Side-chain substitutions in a minibinder against a Chaetoceros single-stranded DNA binding protein

The surface that the binder covers on the single-stranded DNA binding protein of Chaetoceros consists mostly of β-strands, with an adjoining loop near the C-terminus. It presents aromatic and aliphatic side chains alongside asparagines and basic residues.

The target sequence is: MNYTNFLIRVISQPERSIFNVNNEDIIYAEFIAKFYQYRNNAYTLCKIKVWGNLAYDVLRYYNKNDFLMVEGSLSTENSTFEKLDINTSINITASKIYPFALMKKTK

The starting design, a helical minibinder of 84 residues, is: HKELELKENEKEIASKQKKVNAEDFKSPKEFLETAQEFFSYVNKVVKILEDNFGYSEKELDKVRDKYFKFMGEKMYILERLKSQ

Computed backbone of the complex, before any changes:
């Protein structure tokens, strides 16, 4: 029972990353998201990491500005997303992602 | 004609907002299903505002954010109830 659900909006485009273990490259996806903290009346930034088959779904189907529900394990560590010059201390390793059918981003 | 359609969808949103109670949900999946239905009406409102009232993407994002914050609050309450 150490999982938490977050209703988030994707802030950065999900990107492929590689974790090398035992001379194997393990592909995962990561992105920055925000969620609304009612108690603070403010958005809080977090980094989402996604492994396995779910990572491929994330990279294929989800984009910046999408609204998602994420279920996963929370951890605290300093995280930097250099492309957007963002620091966060909240990380979520997602085990489930549920997309919302909100309006697609238009250019 | 577009104002009537907008008003009708806004009424549905308001009705859903009054009925959403985090204590009534058995699971995050049940909440998600309710949230998806809610956002389907929000999407209709956003589409009308964009197509027929000339809203900019920035203005449309404010509308999306308003309703997203509402559902985010309900998700927050649901998670607090679970972790007690």
């Amino acid at each position: 029972m150490n999982y938490t659900n977050f209703l988030i909006r994707v802030i950065s485009q999900p990107e492929r990353s590689i974790f090398n273990v035992n001379n194997e490259d393990i592909i995962y996806a990561e992105f920055i998201a925000k969620f609304y903290q009612y108690r603070n009346n403010a958005y809080t930034l977090c980094k989402i990491k996604v492994w396995g088959n779910l990572a491929y779904d994330v990279l294929r189907y989800y984009n910046k500005n999408d609204f998602l529900m994420v279920e996963g394990s929370l951890s605290t560590e300093n995280s930097t997303f250099e492309k957007l010059d963002i620091n966060t201390s909240i990380n979520i390793t997602a085990s489930k992602i549920y997309p919302f059918a909100l309006m697609k981003k238009t250019k | 004609h577009k104002e009537l359609e907008l008003k009708e969808n806004e009424k549905e949103i308001a009705s859903k907002q009054k009925k959403v109670n985090a204590e009534d949900f058995k699971s995050p999946k049940e909440f998600l299903e309710t949230a998806q239905e809610f956002f389907s009406y929000v999407n209709k409102v956003v589409k009308i505002l964009e197509d027929n009232f000339g809203y900019s993407e920035k203005e449309l994002d404010k509308v999306r954010d308003k309703y997203f914050k509402f559902m985010g609050e309900k998700m927050y309450i649901l998670e607090r109830l679970k972790s007690q």

The binder meets this surface with its second and third helices. Each round alters the template, meaning the best design so far, and is judged against it. All structures and outcomes are computed predictions, and none is an experimental measurement.

The first round changes phenylalanine 68 to leucine in the third helix. The predicted effect on binding, judged against the starting design, is a large improvement. The phenylalanine lies against target Leu7, Ile8, Arg9 and Phe67; the leucine gives up Arg9 but reaches Lys34 and Tyr43. Binder Phe39 also gains target Leu7, and binder Met75 gains target Phe6, suggesting that the smaller side chain lets both helices settle onto the strands. This variant becomes the template.

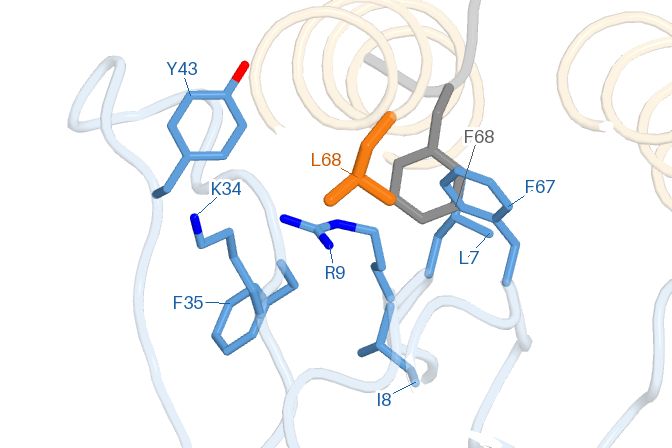
Phenylalanine 68 to leucine, with the old side chain gray, the new one orange, and target residues including Leu7, Lys34, Tyr43 and Phe67 blue. Here and below, any dashes link polar atoms that lie close in one sampled model; a bond that most other predictions lack is treated as absent in the text.

The second round changes tyrosine 76 to phenylalanine, further along the same helix. The resulting complex is likely about as tight as the template's. The ring still meets target Tyr38 but no longer Arg39, so the hydroxyl appears to contribute little. The tyrosine stays.

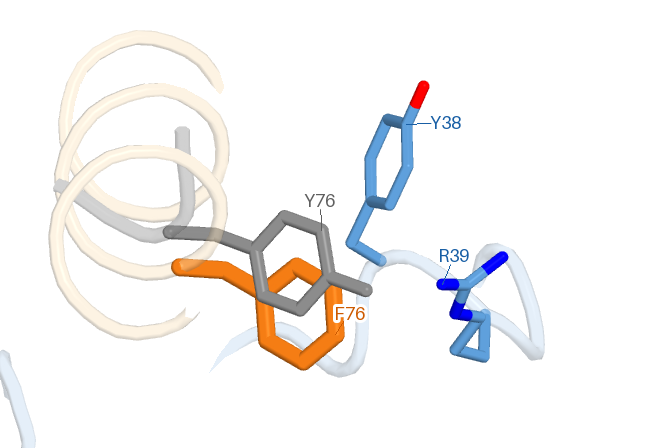
Tyrosine 76 to phenylalanine, beside target Tyr38 and Arg39.

The third round combines asparagine 43 to leucine, in the second helix, with glutamate 57 to isoleucine, in the third. With both, the binder is expected to bind far less avidly. The original residues only graze target Phe67 and Asn65, respectively, yet the variant cannot be placed reliably on the target. Such light contacts do not explain the loss, and neither substitution can be blamed alone. Both are dropped.

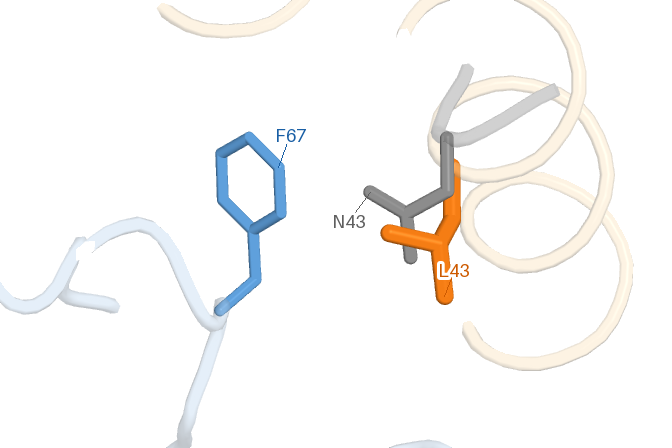
Asparagine 43 to leucine, overlaid on the template's pose near target Phe67.

The fourth round pairs leucine 32 to phenylalanine, in the second helix, with leucine 78 to tyrosine, in the third. Bearing these substitutions, the binder is predicted to bind more strongly. Binder Phe32 keeps the leucine's contacts with target Met69, Tyr98 and Phe100 and adds Pro99, while neither residue at position 78 makes a lasting contact. An aromatic ring plausibly suits this ring-rich patch, but the two effects are not separated. Both enter the template.

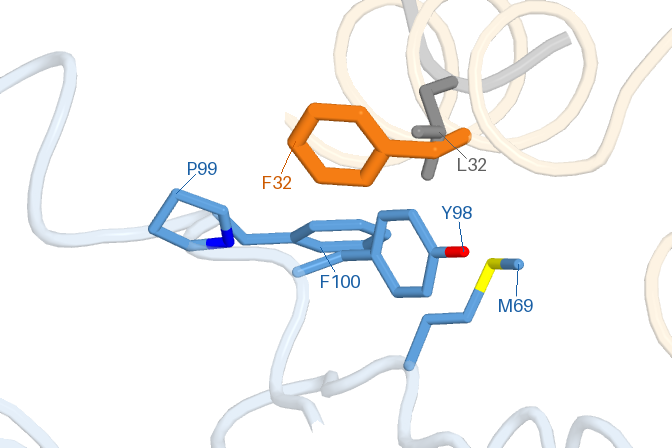
Leucine 32 to phenylalanine, with target Met69, Tyr98, Pro99 and Phe100.

The fifth round changes glutamine 36 to aspartate in the second helix. Predicted affinity goes down sharply. The glutamine rests on target Phe100, whereas the aspartate variant has no dependable bound arrangement. A short, charged side chain is probably costly to strip of water beside an aromatic ring, and aspartate also tends to weaken helices. The template is unchanged.

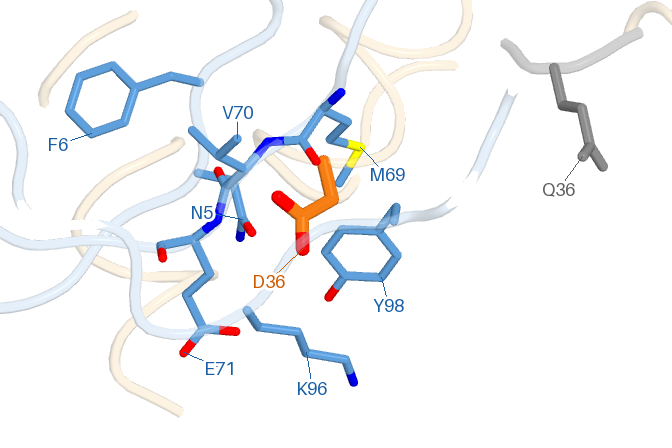
Glutamine 36 to aspartate, overlaid on the template's pose, with target residues including Met69, Glu71, Lys96 and Tyr98.

The sixth round changes glutamine 36 to tyrosine. This substitution has an essentially neutral influence on modelled binding. The tyrosine keeps target Phe100 and extends to Met103 and Lys104, while binder Pro28 picks up target Tyr98. The position seems to have room for a large uncharged residue, although the added contacts bring no clear benefit. Glutamine is retained.

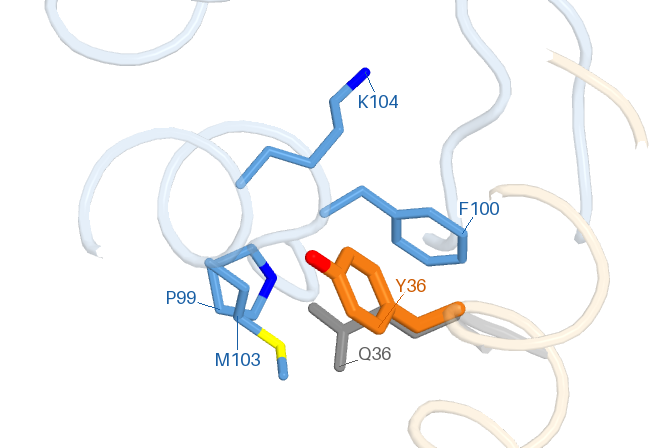
Glutamine 36 to tyrosine, with target Pro99, Phe100, Met103 and Lys104.

The seventh round changes the neighbouring alanine 35 to lysine. The computed effect on binding, relative to the template, is a large reduction. The alanine's methyl group sits against target Phe100, and with lysine no convincing complex emerges. The likely reason is that a long, charged side chain cannot fit where the helix approaches the ring so closely. The alanine stays.

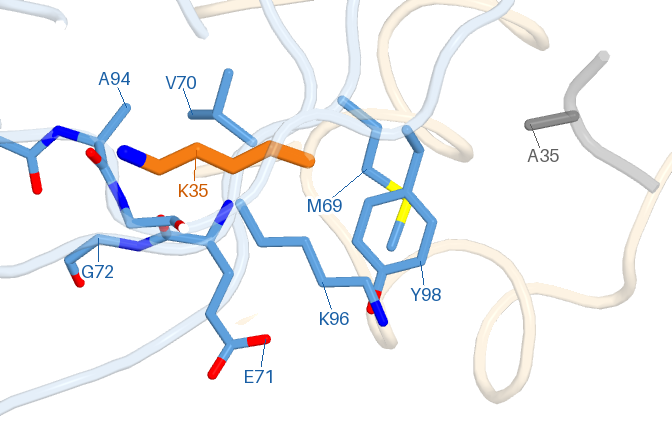
Alanine 35 to lysine, overlaid on the template's pose, with target residues including Met69, Glu71, Lys96 and Tyr98.

The eighth round changes valine 42 to phenylalanine, also in the second helix. The complex is predicted to be much looser than with the template. Both side chains touch target Phe67, so the contacts alone give no explanation. The larger ring may crowd a space that valine already fills, and it is not carried forward.

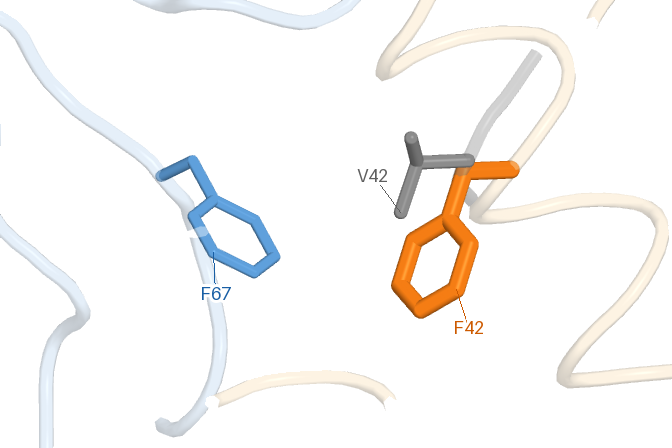
Valine 42 to phenylalanine, beside target Phe67.

The ninth round changes lysine 16 to isoleucine in the first helix. As modelled, the binder may well bind more avidly. Neither residue has a persistent contact with the target. Elsewhere, binder Asn43, Leu68 and Tyr78 gain target Met103, Arg9 and Met69, respectively, while binder Met75 loses target Phe6 and binder Tyr76 loses target Arg39. The benefit is presumably indirect, perhaps arising from how the helices fit together. Ile16 joins the template.

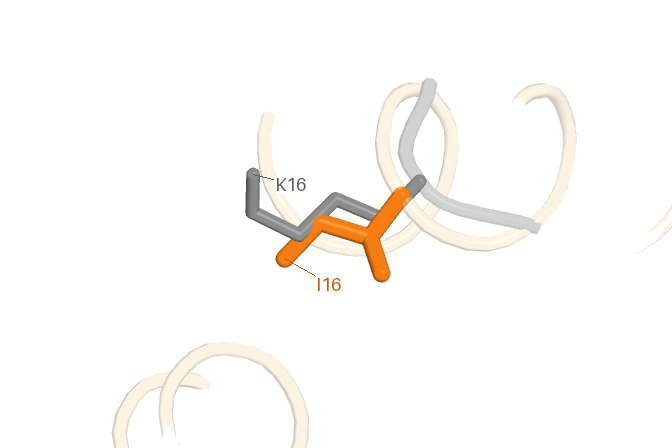
Lysine 16 to isoleucine, with no target residue near enough to be drawn.

The tenth round changes arginine 64 to leucine in the third helix. Bearing this substitution, the binder is expected to bind with about the same strength. Leucine preserves the contacts with target Arg9, Asn65 and Phe67 and removes a positive charge close to Arg9. That apparent repulsion may cost little, or its relief may be offset. The template keeps arginine.

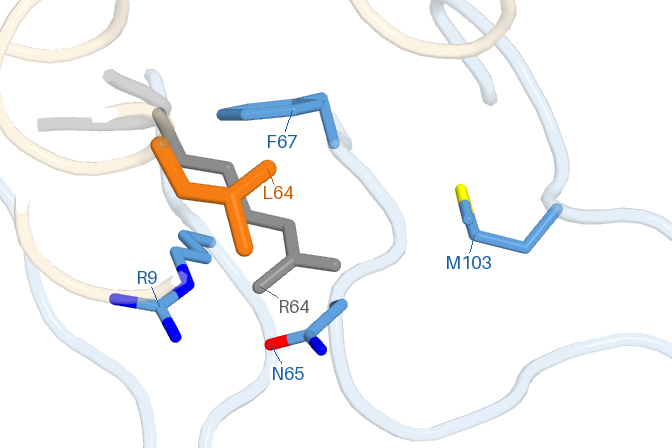
Arginine 64 to leucine, with target Arg9, Asn65, Phe67 and Met103.

The eleventh round changes lysine 69 to tryptophan in the third helix. Predicted affinity stays roughly the same. The lysine lies along target Tyr36 and Tyr43; the tryptophan keeps Tyr36 and trades Tyr43 for Asn41. Binder Asp65 and Leu68 also lose target Tyr43, including a backbone hydrogen bond from Asp65. The broad indole may compensate for these losses, but it is not adopted.

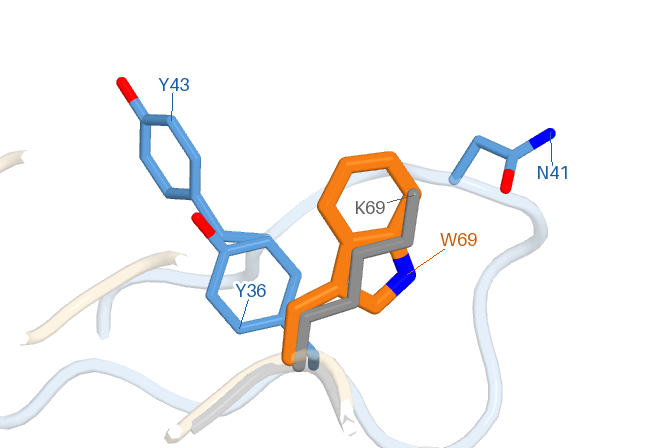
Lysine 69 to tryptophan, with target Tyr36, Asn41 and Tyr43.

The twelfth round changes leucine 68 to phenylalanine, the starting residue. This substitution disfavors predicted binding. The ring retains all of the leucine's partners and adds target Phe35, but binder Met75 parts from target Met69. As in the first round, bulk here seems to compromise the fit elsewhere, even though the side chain itself touches more of the target. Leucine remains.

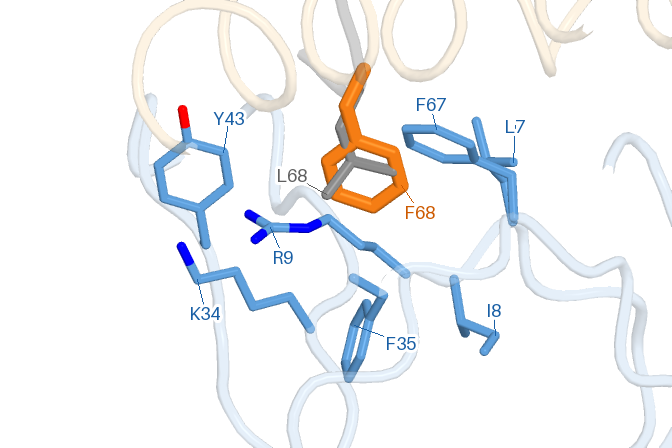
Leucine 68 to phenylalanine, among target residues including Leu7, Arg9, Phe35 and Phe67.

The thirteenth round changes glutamate 79 to lysine, near the end of the third helix. The expected effect on binding, judged against the template, is a reduction. The glutamate forms a hydrogen bond with target Asn5, whereas the lysine merely brushes Thr4 and Asn5, and the contacts gained in the ninth round disappear. A hydrogen-bond acceptor probably helps anchor this end of the helix, a role that lysine cannot fill. Glutamate is kept.

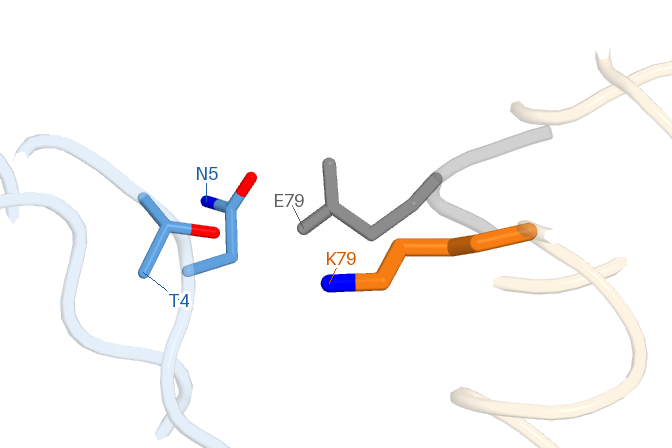
Glutamate 79 to lysine, beside target Thr4 and Asn5.

The fourteenth round combines phenylalanine 32 to alanine with leucine 68 to valine. The modelled complex is likely looser than the template's. Binder Ala32 keeps target Tyr98 but loses Met69 and Phe100. Binder Val68 keeps target Leu7 and Phe67 and gains Tyr36, but loses Ile8, Arg9, Lys34 and Tyr43, the last of which also separates from binder Asp65 and Lys69. Both smaller residues may leave space unfilled, though their shares of the loss are unknown. Neither is retained.

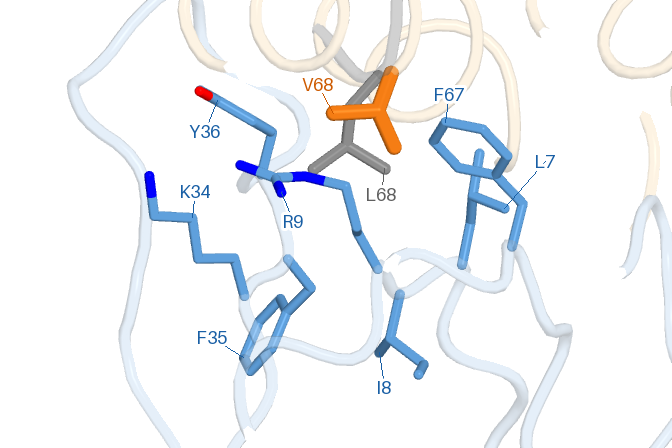
Leucine 68 to valine, among target residues including Leu7, Lys34, Tyr36 and Phe67.

The fifteenth round pairs glutamine 36 to methionine with lysine 69 to leucine. With these, the binder is predicted to bind less avidly. Methionine still meets target Phe100 but lacks the hydrogen bond that the glutamine makes, in this template, to the backbone of target Pro99. Leucine keeps target Tyr36 and loses Tyr43. Since tryptophan 69 also loses Tyr43 without penalty, the hydrogen bond is a plausible cause, but it is not isolated. The template stands.

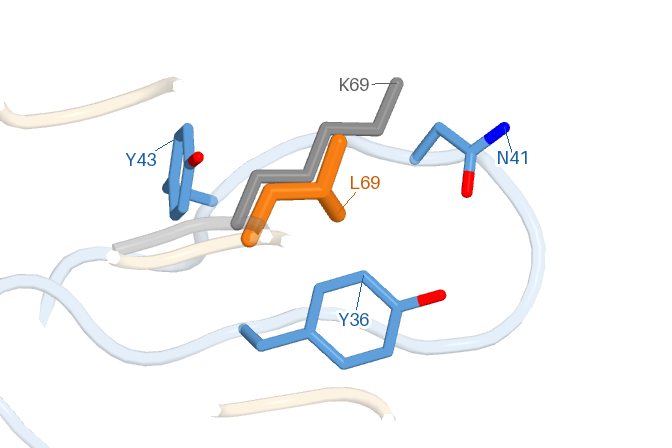
Lysine 69 to leucine, with target Tyr36, Asn41 and Tyr43.

The sixteenth round changes lysine 69 to glutamate. Bearing this substitution, the binder is computed to bind less strongly. Glutamate touches target Tyr36 but not Tyr43, while binder Asn43 loses target Met103 and binder Leu68 loses target Arg9. Given the tolerance for tryptophan, the trouble may be a short, negative side chain that covers the aromatic surface poorly and sits between the binder's own Asp65 and Glu73. Lysine stays.

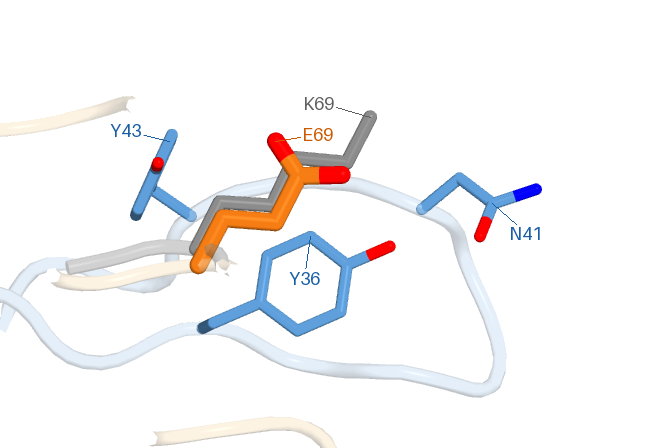
Lysine 69 to glutamate, with target Tyr36, Asn41 and Tyr43.

The seventeenth round changes lysine 66 to tryptophan in the third helix. Predicted affinity stays about level. Either side chain only skims target Tyr43, which suggests that the position is too peripheral for a large ring to help. The substitution is not carried forward.

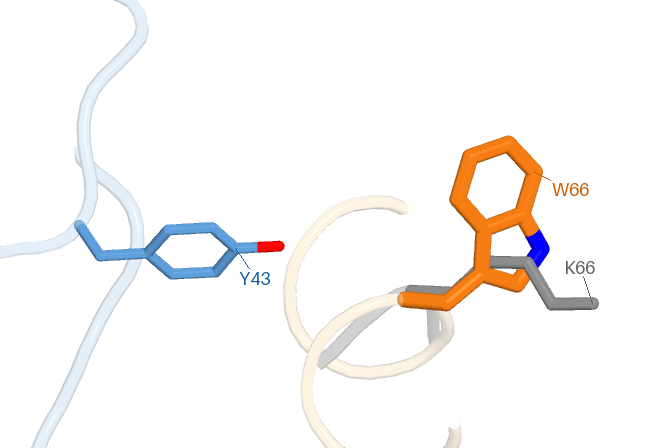
Lysine 66 to tryptophan, near target Tyr43.

The eighteenth round changes arginine 64 to methionine. This substitution has a broadly neutral influence on computed binding. Like leucine, methionine maintains the contacts with target Arg9, Asn65 and Phe67 without the positive charge, and binder Glu57 gains a salt bridge to target Lys64. The aliphatic portion common to all three side chains seems sufficient here. The template is unchanged.

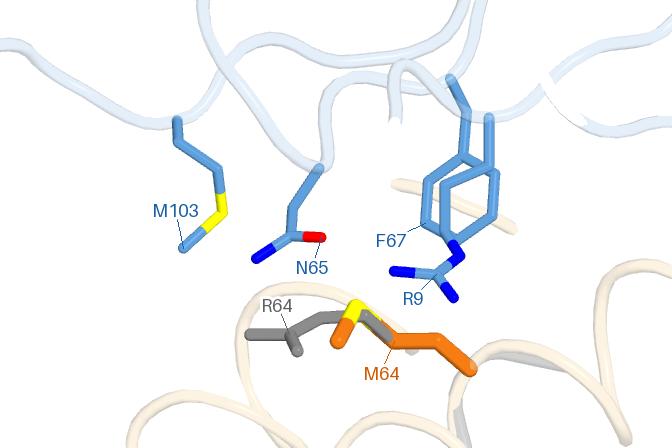
Arginine 64 to methionine, with target Arg9, Asn65, Phe67 and Met103.

The best design overall is the template set in the ninth round, which carries Ile16, Phe32, Leu68 and Tyr78. It ranks far above the starting design, and its interface is predicted with confidence.

Its sequence is: HKELELKENEKEIASIQKKVNAEDFKSPKEFFETAQEFFSYVNKVVKILEDNFGYSEKELDKVRDKYLKFMGEKMYIYERLKSQ

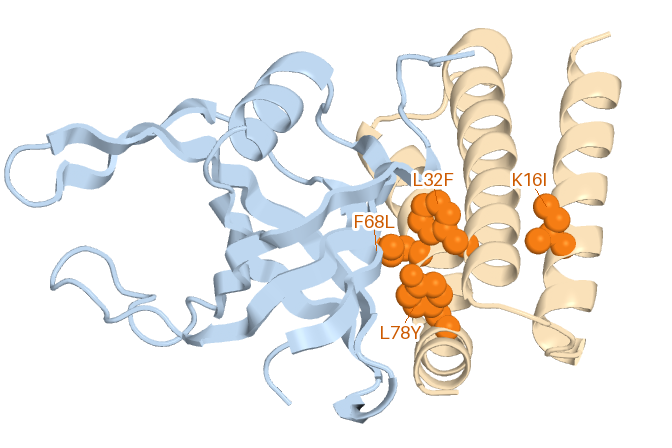
The whole final complex, with the target pale blue, the binder pale orange, and the side chains that differ from the start as orange spheres.

Against this target, the predictions favor a hydrophobic face whose side chains are closely matched in size to the surface. Binder position 68, over target Leu7 and Phe67, does better with leucine than with phenylalanine. Binder Phe32, Ala35, Gln36 and Phe39 surround target Phe100, where the preference is for a small residue at 35, glutamine or tyrosine at 36, and probably an aromatic at 32, although its gain is shared with Tyr78. A compact valine suits position 42, and isoleucine at 16 helps from outside the interface.

Polar contacts border this face in the favored design: binder Asp61 and Asp65 pair with target Arg9, Asp65 also with target Lys34, binder Asn43 bonds to the backbone of target Leu102, and binder Glu79 to target Asn5. Binder positions 64, 66 and 76 tolerate the substitutions tried. The predictions disfavor lysine at 35 or 79, aspartate at 36, phenylalanine at 42 and glutamate at 69. Among paired substitutions, they argue against shrinking 32 and 68 together, and against exchanging the polar residues at 43 and 57, or at 36 and 69, for hydrophobic ones.